# Mutating a minibinder against a PPC domain-containing protein

The target is a PPC domain-containing protein from the Terrabacteria group, possibly one domain of it.

Target sequence: MEYSTIDGTHYLRVAKGESVPQAIIELCRREHVGAAQITGIGACSEATISTWIAERADFTDHTVNGTLEMVALTGNITRNAEGEPHLHAHAVFSYLDAAGRPALIAGHVKDITIGYTGEIVIRPAGETIGRKWDDAAGIDVWDLPHSTTVDLR

Starting minibinder: GKKYKIPVILVVDKDLNVLEMTVYRSKKDLLFSLIKQDGEPRLKKLDKNNKVIQTFKIADLVESGKETEELPFGYKKYEANLLVQ

Structure prediction before any mutation:
Amino acid sequence: MEYSTIDGTHYLRVAKGESVPQAIIELCRREHVGAAQITGIGACSEATISTWIAERADFTDHTVNGTLEMVALTGNITRNAEGEPHLHAHAVFSYLDAAGRPALIAGHVKDITIGYTGEIVIRPAGETIGRKWDDAAGIDVWDLPHSTTVDLR
Amino acid sequence: GKKYKIPVILVVDKDLNVLEMTVYRSKKDLLFSLIKQDGEPRLKKLDKNNKVIQTFKIADLVESGKETEELPFGYKKYEANLLVQ
């Protein structure tokens, strides 16, 4: 991978065979990113998305292997309870299915391997956003510094 | 460690290259990759550091699995089980 920082924004190029999540996390370690916005596009050889399957009451992982366009990657960086960078991202990929027809797969990203190039923009917030367990949601959520709480119910 | 049966669905071409895979991981933190490094098509189980910790031949999975659908252009769908650590 290679990257440049221009006016506080990181521009990351992910090389063939490299993992997009791993490249983003490595940049965030090197540059001490505690919170950021992530956007990107690219061409991938493999992508894995997690999807909730109501019939099974569980998540399933869907992997496409071949030639994929990463049409959109969007997400954020925070710090988990161990103080490590944590990526939360969703993406959309296009590819040709078994019938040779255009198809899409989209959702919560588990991994993405670049097939040609990945082009990622990382915009740091200048502060750290953490992750914390939320009983009501049953998952880790943002732990916002200096937060304002509003009840919309 | 312990070994589990993990259900998978594979869409493969006539040469056993995998186009699509669905894994029913039952909330286990499992990561797999289908990227072919050498020779015969394989499924690789990765650890949290993306290091290969287990490998499965696609040929073995389709042989022990069940063809459930014949698709255009020589693609076939299989149901199989992975025995993972």

All structures and effects on binding described here are computed predictions, not laboratory measurements.

## E20K+Y75L

E20K+Y75L scores far below the starting design, which remains the incumbent. Originally, E20 in binder strand 2 hydrogen-bonds to and lies against target Y95, while Y75 in strand 7 touches target A98. The mutant cannot be placed reliably on the target, so the effects of the charge reversal and the lost ring remain unresolved.

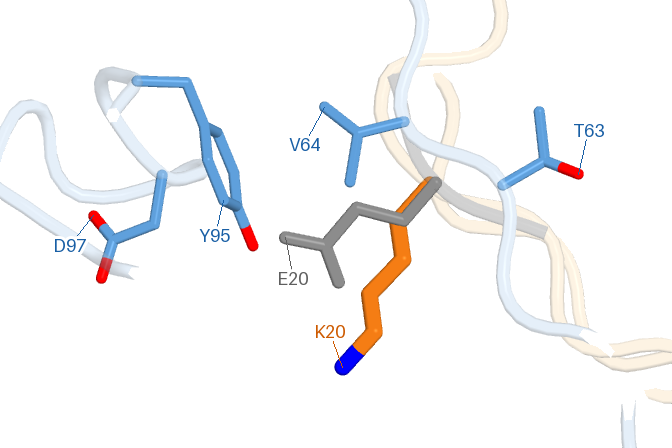
E20K, overlaid on the earlier pose, near target T63, V64, Y95 and D97, with the old side chain gray, the new orange and target residues blue. Here and below, any dashes link polar atoms that lie close in one sampled model; the text goes by what most predictions agree on, which may be fewer bonds.

## L71A+F73N

L71A+F73N outperforms the incumbent in silico and replaces it. Binder position 71, in strand 6, only grazes target A98 with either residue. In the nearby loop, F73 rests on target A99, whereas N73 hydrogen-bonds to the A98 backbone. An amide plausibly suits that exposed backbone, though either mutation could contribute. Binder L19 also gains contact with target Y95.

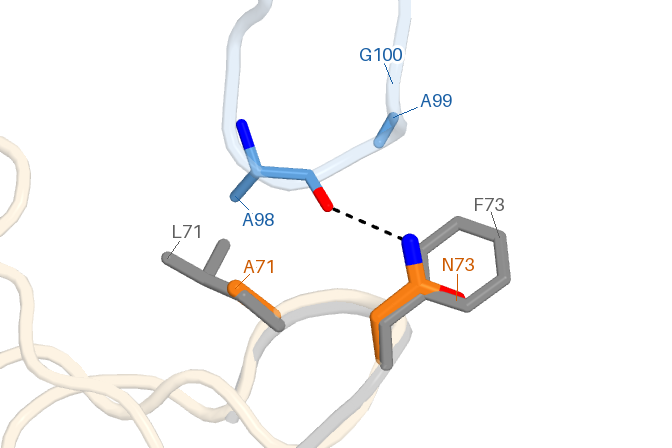
F73N and L71A beside target A98, A99 and G100.

## E20R+K27R

E20R+K27R is predicted to be highly damaging. Binder R20 still hydrogen-bonds to target Y95 but no longer lies against it. In the loop after strand 2, R27 loses the backbone hydrogen bond that K27 makes with target K110. Binder I35 also lets go of target E46, suggesting a disturbance beyond the mutated sites.

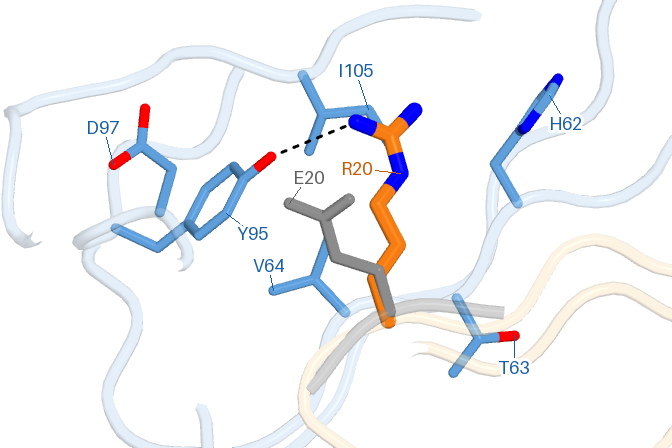
E20R near target H62, T63, Y95 and D97.

## Y24L+N50Y

Y24L+N50Y is a better predicted binder and becomes the incumbent. Both sites lie in binder loops. Y24 leans on target T60, while L24 makes backbone hydrogen bonds with target R56 and T60, and neighboring R25 gains a salt bridge to target D58. Y50 trades asparagine's hydrogen bond with target Q22 for broader contact across S19 and Q22. A reseated loop and a larger contact surface may both help.

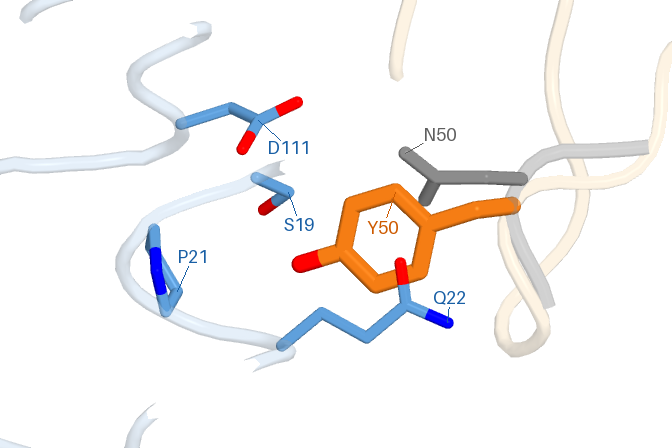
N50Y beside target S19, P21, Q22 and D111.

## L34F+N49Y

L34F+N49Y scores below the incumbent. Binder loop residue 34 keeps its backbone hydrogen bond to target E46, and the ring extends its contact from target N65 to E46 and T63. Loop position 49 hardly reaches target Q22 either way. Meanwhile, binder L19, E20 and M21 each lose some contact, so the added bulk may come at strand 2's expense.

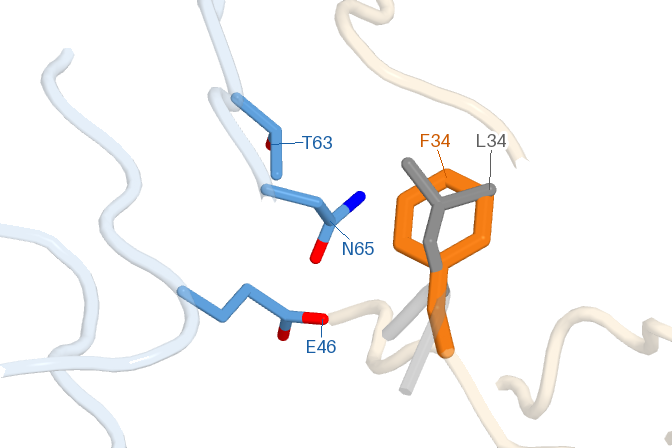
L34F among target E46, T63 and N65.

## R25E+Y50W

R25E+Y50W underperforms badly in silico. Binder E25 gives up arginine's contact with target R56 and its salt bridge to target D58, placing an acid near an acid. W50 reaches further than tyrosine, adding contact with target P21 and I25 and hydrogen bonds to S19 and D111. The charge reversal is the likelier cause, and those extra contacts do not rescue the pair.

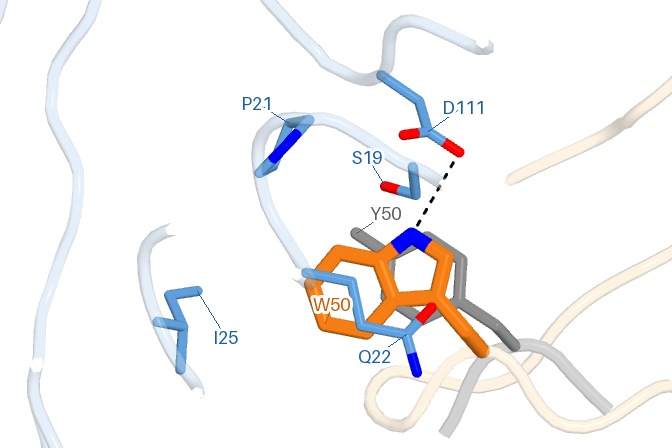
Y50W among target S19, P21, Q22, I25 and D111.

## L24F+S64P

L24F+S64P is a poorer predicted binder. Binder F24 rests against target R56 and T60 without the backbone hydrogen bonds seen with leucine, and binder R25 swings toward target F59 and D61. Position 64 has no lasting target contact with either residue, but proline could strain the binder helix it occupies.

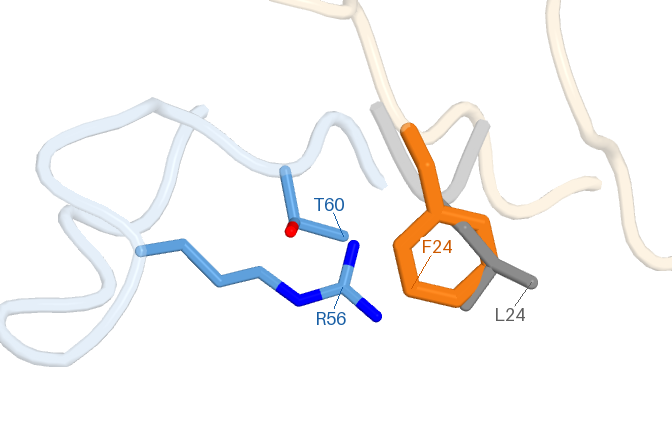
L24F beside target R56 and T60.

## L19F+L34M

L19F+L34M is predicted to be damaging. In binder strand 2, F19 preserves leucine's backbone pairing with target N65 and its contacts with Y95, D97 and A98. Binder M34 adds side-chain contact with target E46. However, binder E20 loses its hold on target Y95, and M21 no longer lies against target T63, perhaps because the new side chains shift the strand.

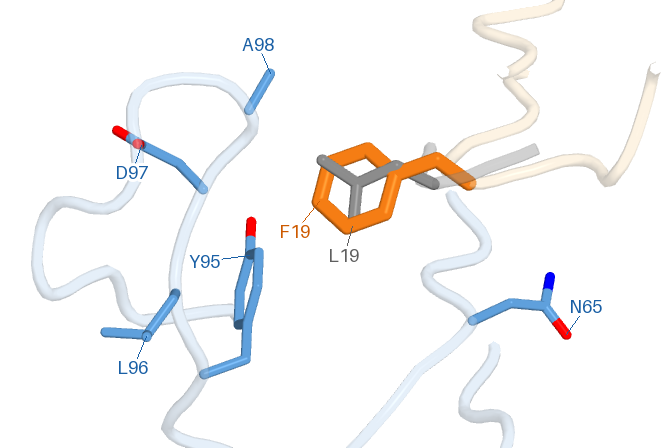
L19F near target N65, Y95, D97 and A98.

## V18I+L19Y

V18I+L19Y scores well below the incumbent. Binder loop position 18 only brushes target N65 before and after. Y19 adds hydrogen bonds to the backbone of target L96 and D97, but both it and binder E20 lose contact with target Y95. The new polar contacts seem a poor exchange for that one.

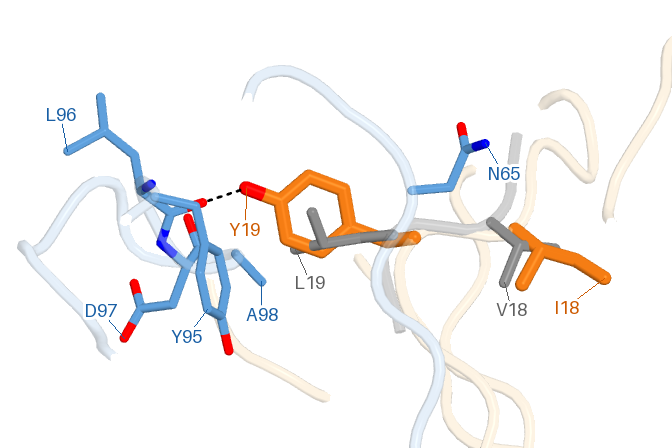
L19Y and V18I near target N65, Y95, L96 and D97.

## L19V+L24F

L19V+L24F is a much poorer predicted binder. Binder V19 still pairs with the backbone of target N65 but appears too short to reach Y95, D97 and A98. Binder E20 also disengages from target Y95. F24 again lacks the backbone hydrogen bonds to target R56 and T60, so neighboring parts of the interface both lose contacts.

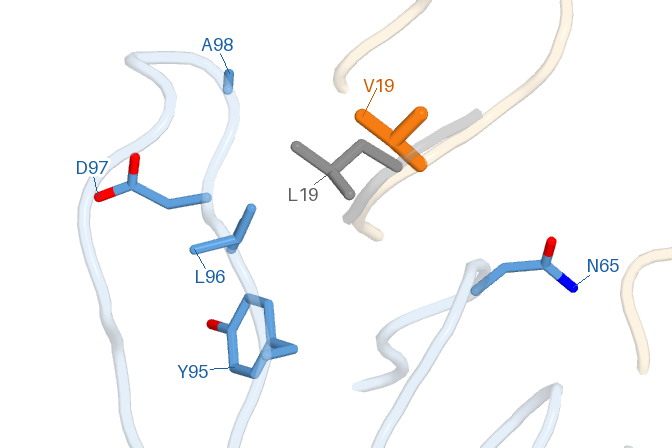
L19V near target N65, Y95, D97 and A98.

## K27W+I35P

K27W+I35P falls far below the incumbent in score. Binder W27 merely skims target D58 and K110, losing the backbone hydrogen bond to K110. In the loop after strand 3, P35 gives up isoleucine's contacts with target E46 and T113. Binder R25 also loses its salt bridge to target D58. A bulky ring and a rigid proline may each distort their loops.

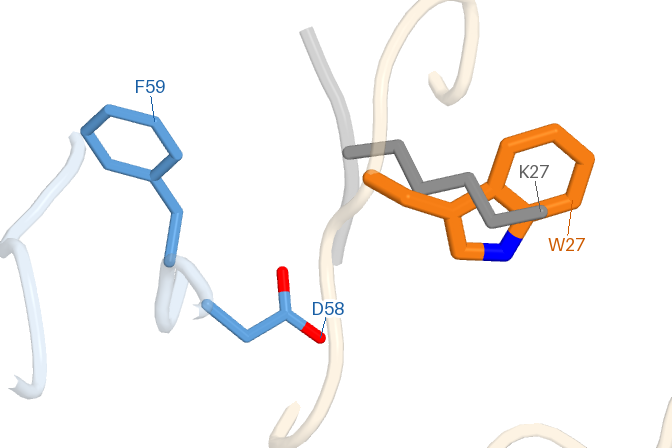
K27W beside target D58 and F59.

## E20D+V23I

E20D+V23I is predicted to be severely damaging. Binder D20 keeps the negative charge but scarcely reaches target Y95, and the hydrogen bond disappears. Further along strand 2, I23 retains backbone pairing with target D61 and adds side-chain contact there. The shortened acid is the likelier problem, suggesting that reach matters at position 20.

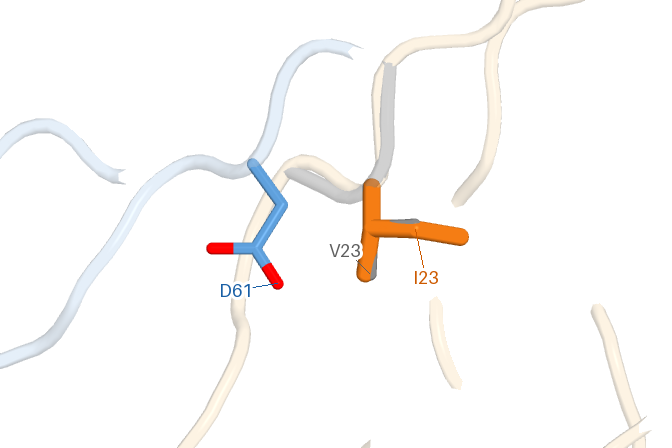
V23I beside target D61.

## R25Y+Y75E

R25Y+Y75E underperforms by a wide margin in silico. Binder Y25 still lies against target R56 and D58 and removes the like-charge pairing with R56, but cannot form the salt bridge to D58. E75 largely abandons tyrosine's contact with target A98. Binder L19 also loses target D97 and A98, and E20 its hydrogen bond to Y95, so Y75 may help support that region.

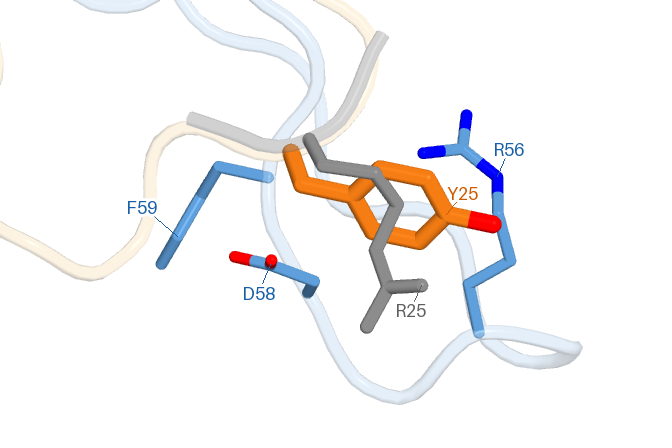
R25Y near target R56, D58 and F59.

## L19F+Y50M

L19F+Y50M scores far below the incumbent. Binder F19 again keeps leucine's contacts, while E20 no longer lies against target Y95. Binder M50 touches target Q22 but not S19, perhaps for want of a broad ring. A new salt bridge between binder K27 and target D58 does not make up the difference.

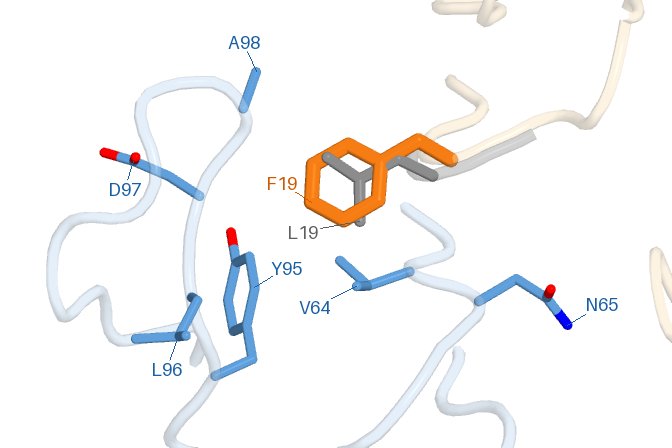
L19F among target V64, N65, Y95, D97 and A98.

## P72V+N73F

With P72V+N73F, the design becomes a poorer predicted binder. P72 in binder strand 6 sits against target A98 and A99, which valine only grazes. Restoring F73 gives nonpolar contact with both alanines but removes the hydrogen bond to the A98 backbone. This fits a preference for asparagine, although losing proline could also explain it.

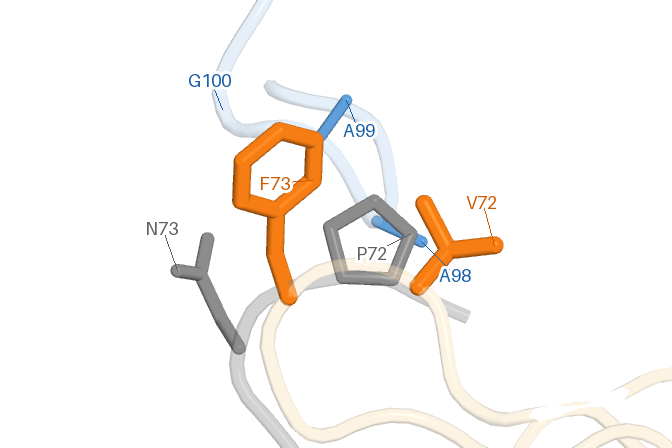
N73F and P72V beside target A98, A99 and G100.

## L24F+Y50N

L24F+Y50N underperforms the incumbent in silico. Binder N50 recovers its hydrogen bond with target Q22 but loses contact with target S19. As in the other F24 mutants, the backbone hydrogen bonds to target R56 and T60 disappear and binder R25 turns toward target D61. That repetition suggests the ring changes how this loop sits.

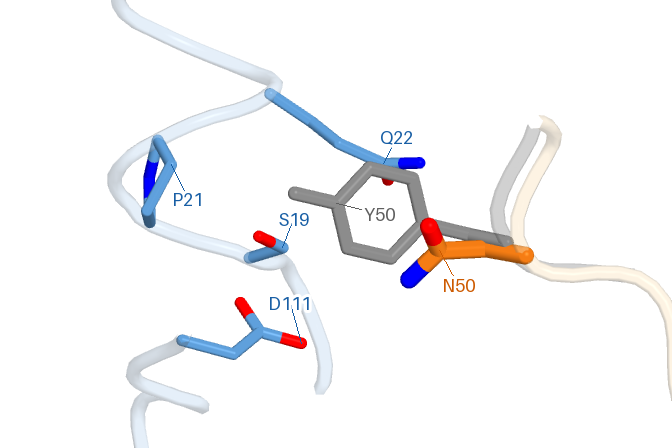
Y50N near target S19, P21, Q22 and D111.

## What this target wants from a binder

The best design carries Y24L+N50Y+L71A+F73N. It scores far above the start and has a confidently predicted interface.

Final sequence: GKKYKIPVILVVDKDLNVLEMTVLRSKKDLLFSLIKQDGEPRLKKLDKNYKVIQTFKIADLVESGKETEEAPNGYKKYEANLLVQ

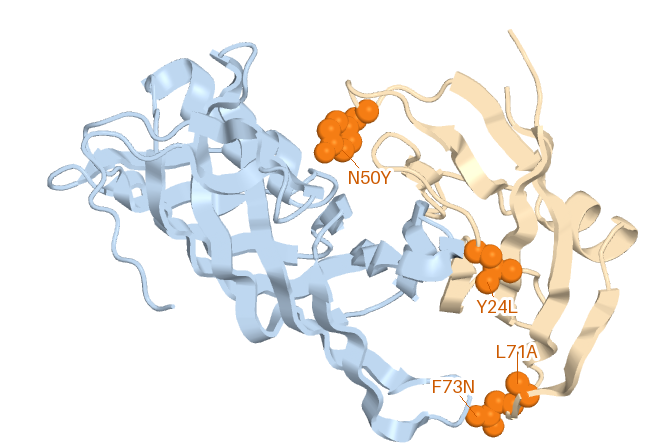
The final complex, with the target pale blue, the binder pale orange and side chains that differ from the start as orange spheres.

The predictions favor an interface built on binder strand 2, where L19, M21 and V23 pair through their backbones with target N65, T63 and D61. Position 19 appears to need a medium-sized nonpolar side chain against target Y95, D97 and A98, and position 20 an acid long enough to reach Y95. Mutants with aromatics or valine at 19, or with aspartate or a positive charge at 20, all score lower.

In the following binder loop, the predictions favor leucine over an aromatic at 24, arginine at 25 for target D58, and lysine at 27, whose backbone meets target K110. Binder L34 and I35 hold the region around target E46, and Y50 spans target S19 and Q22. Around target A98 and A99, the favored binder residues are P72, a hydrogen-bonding N73 and an aromatic Y75.

Because mutations come in pairs, these individual preferences are inferences. The broader pattern is to avoid adding bulk or new contacts at the cost of the loop's backbone hydrogen bonds, the D58 salt bridge or the hold on target Y95.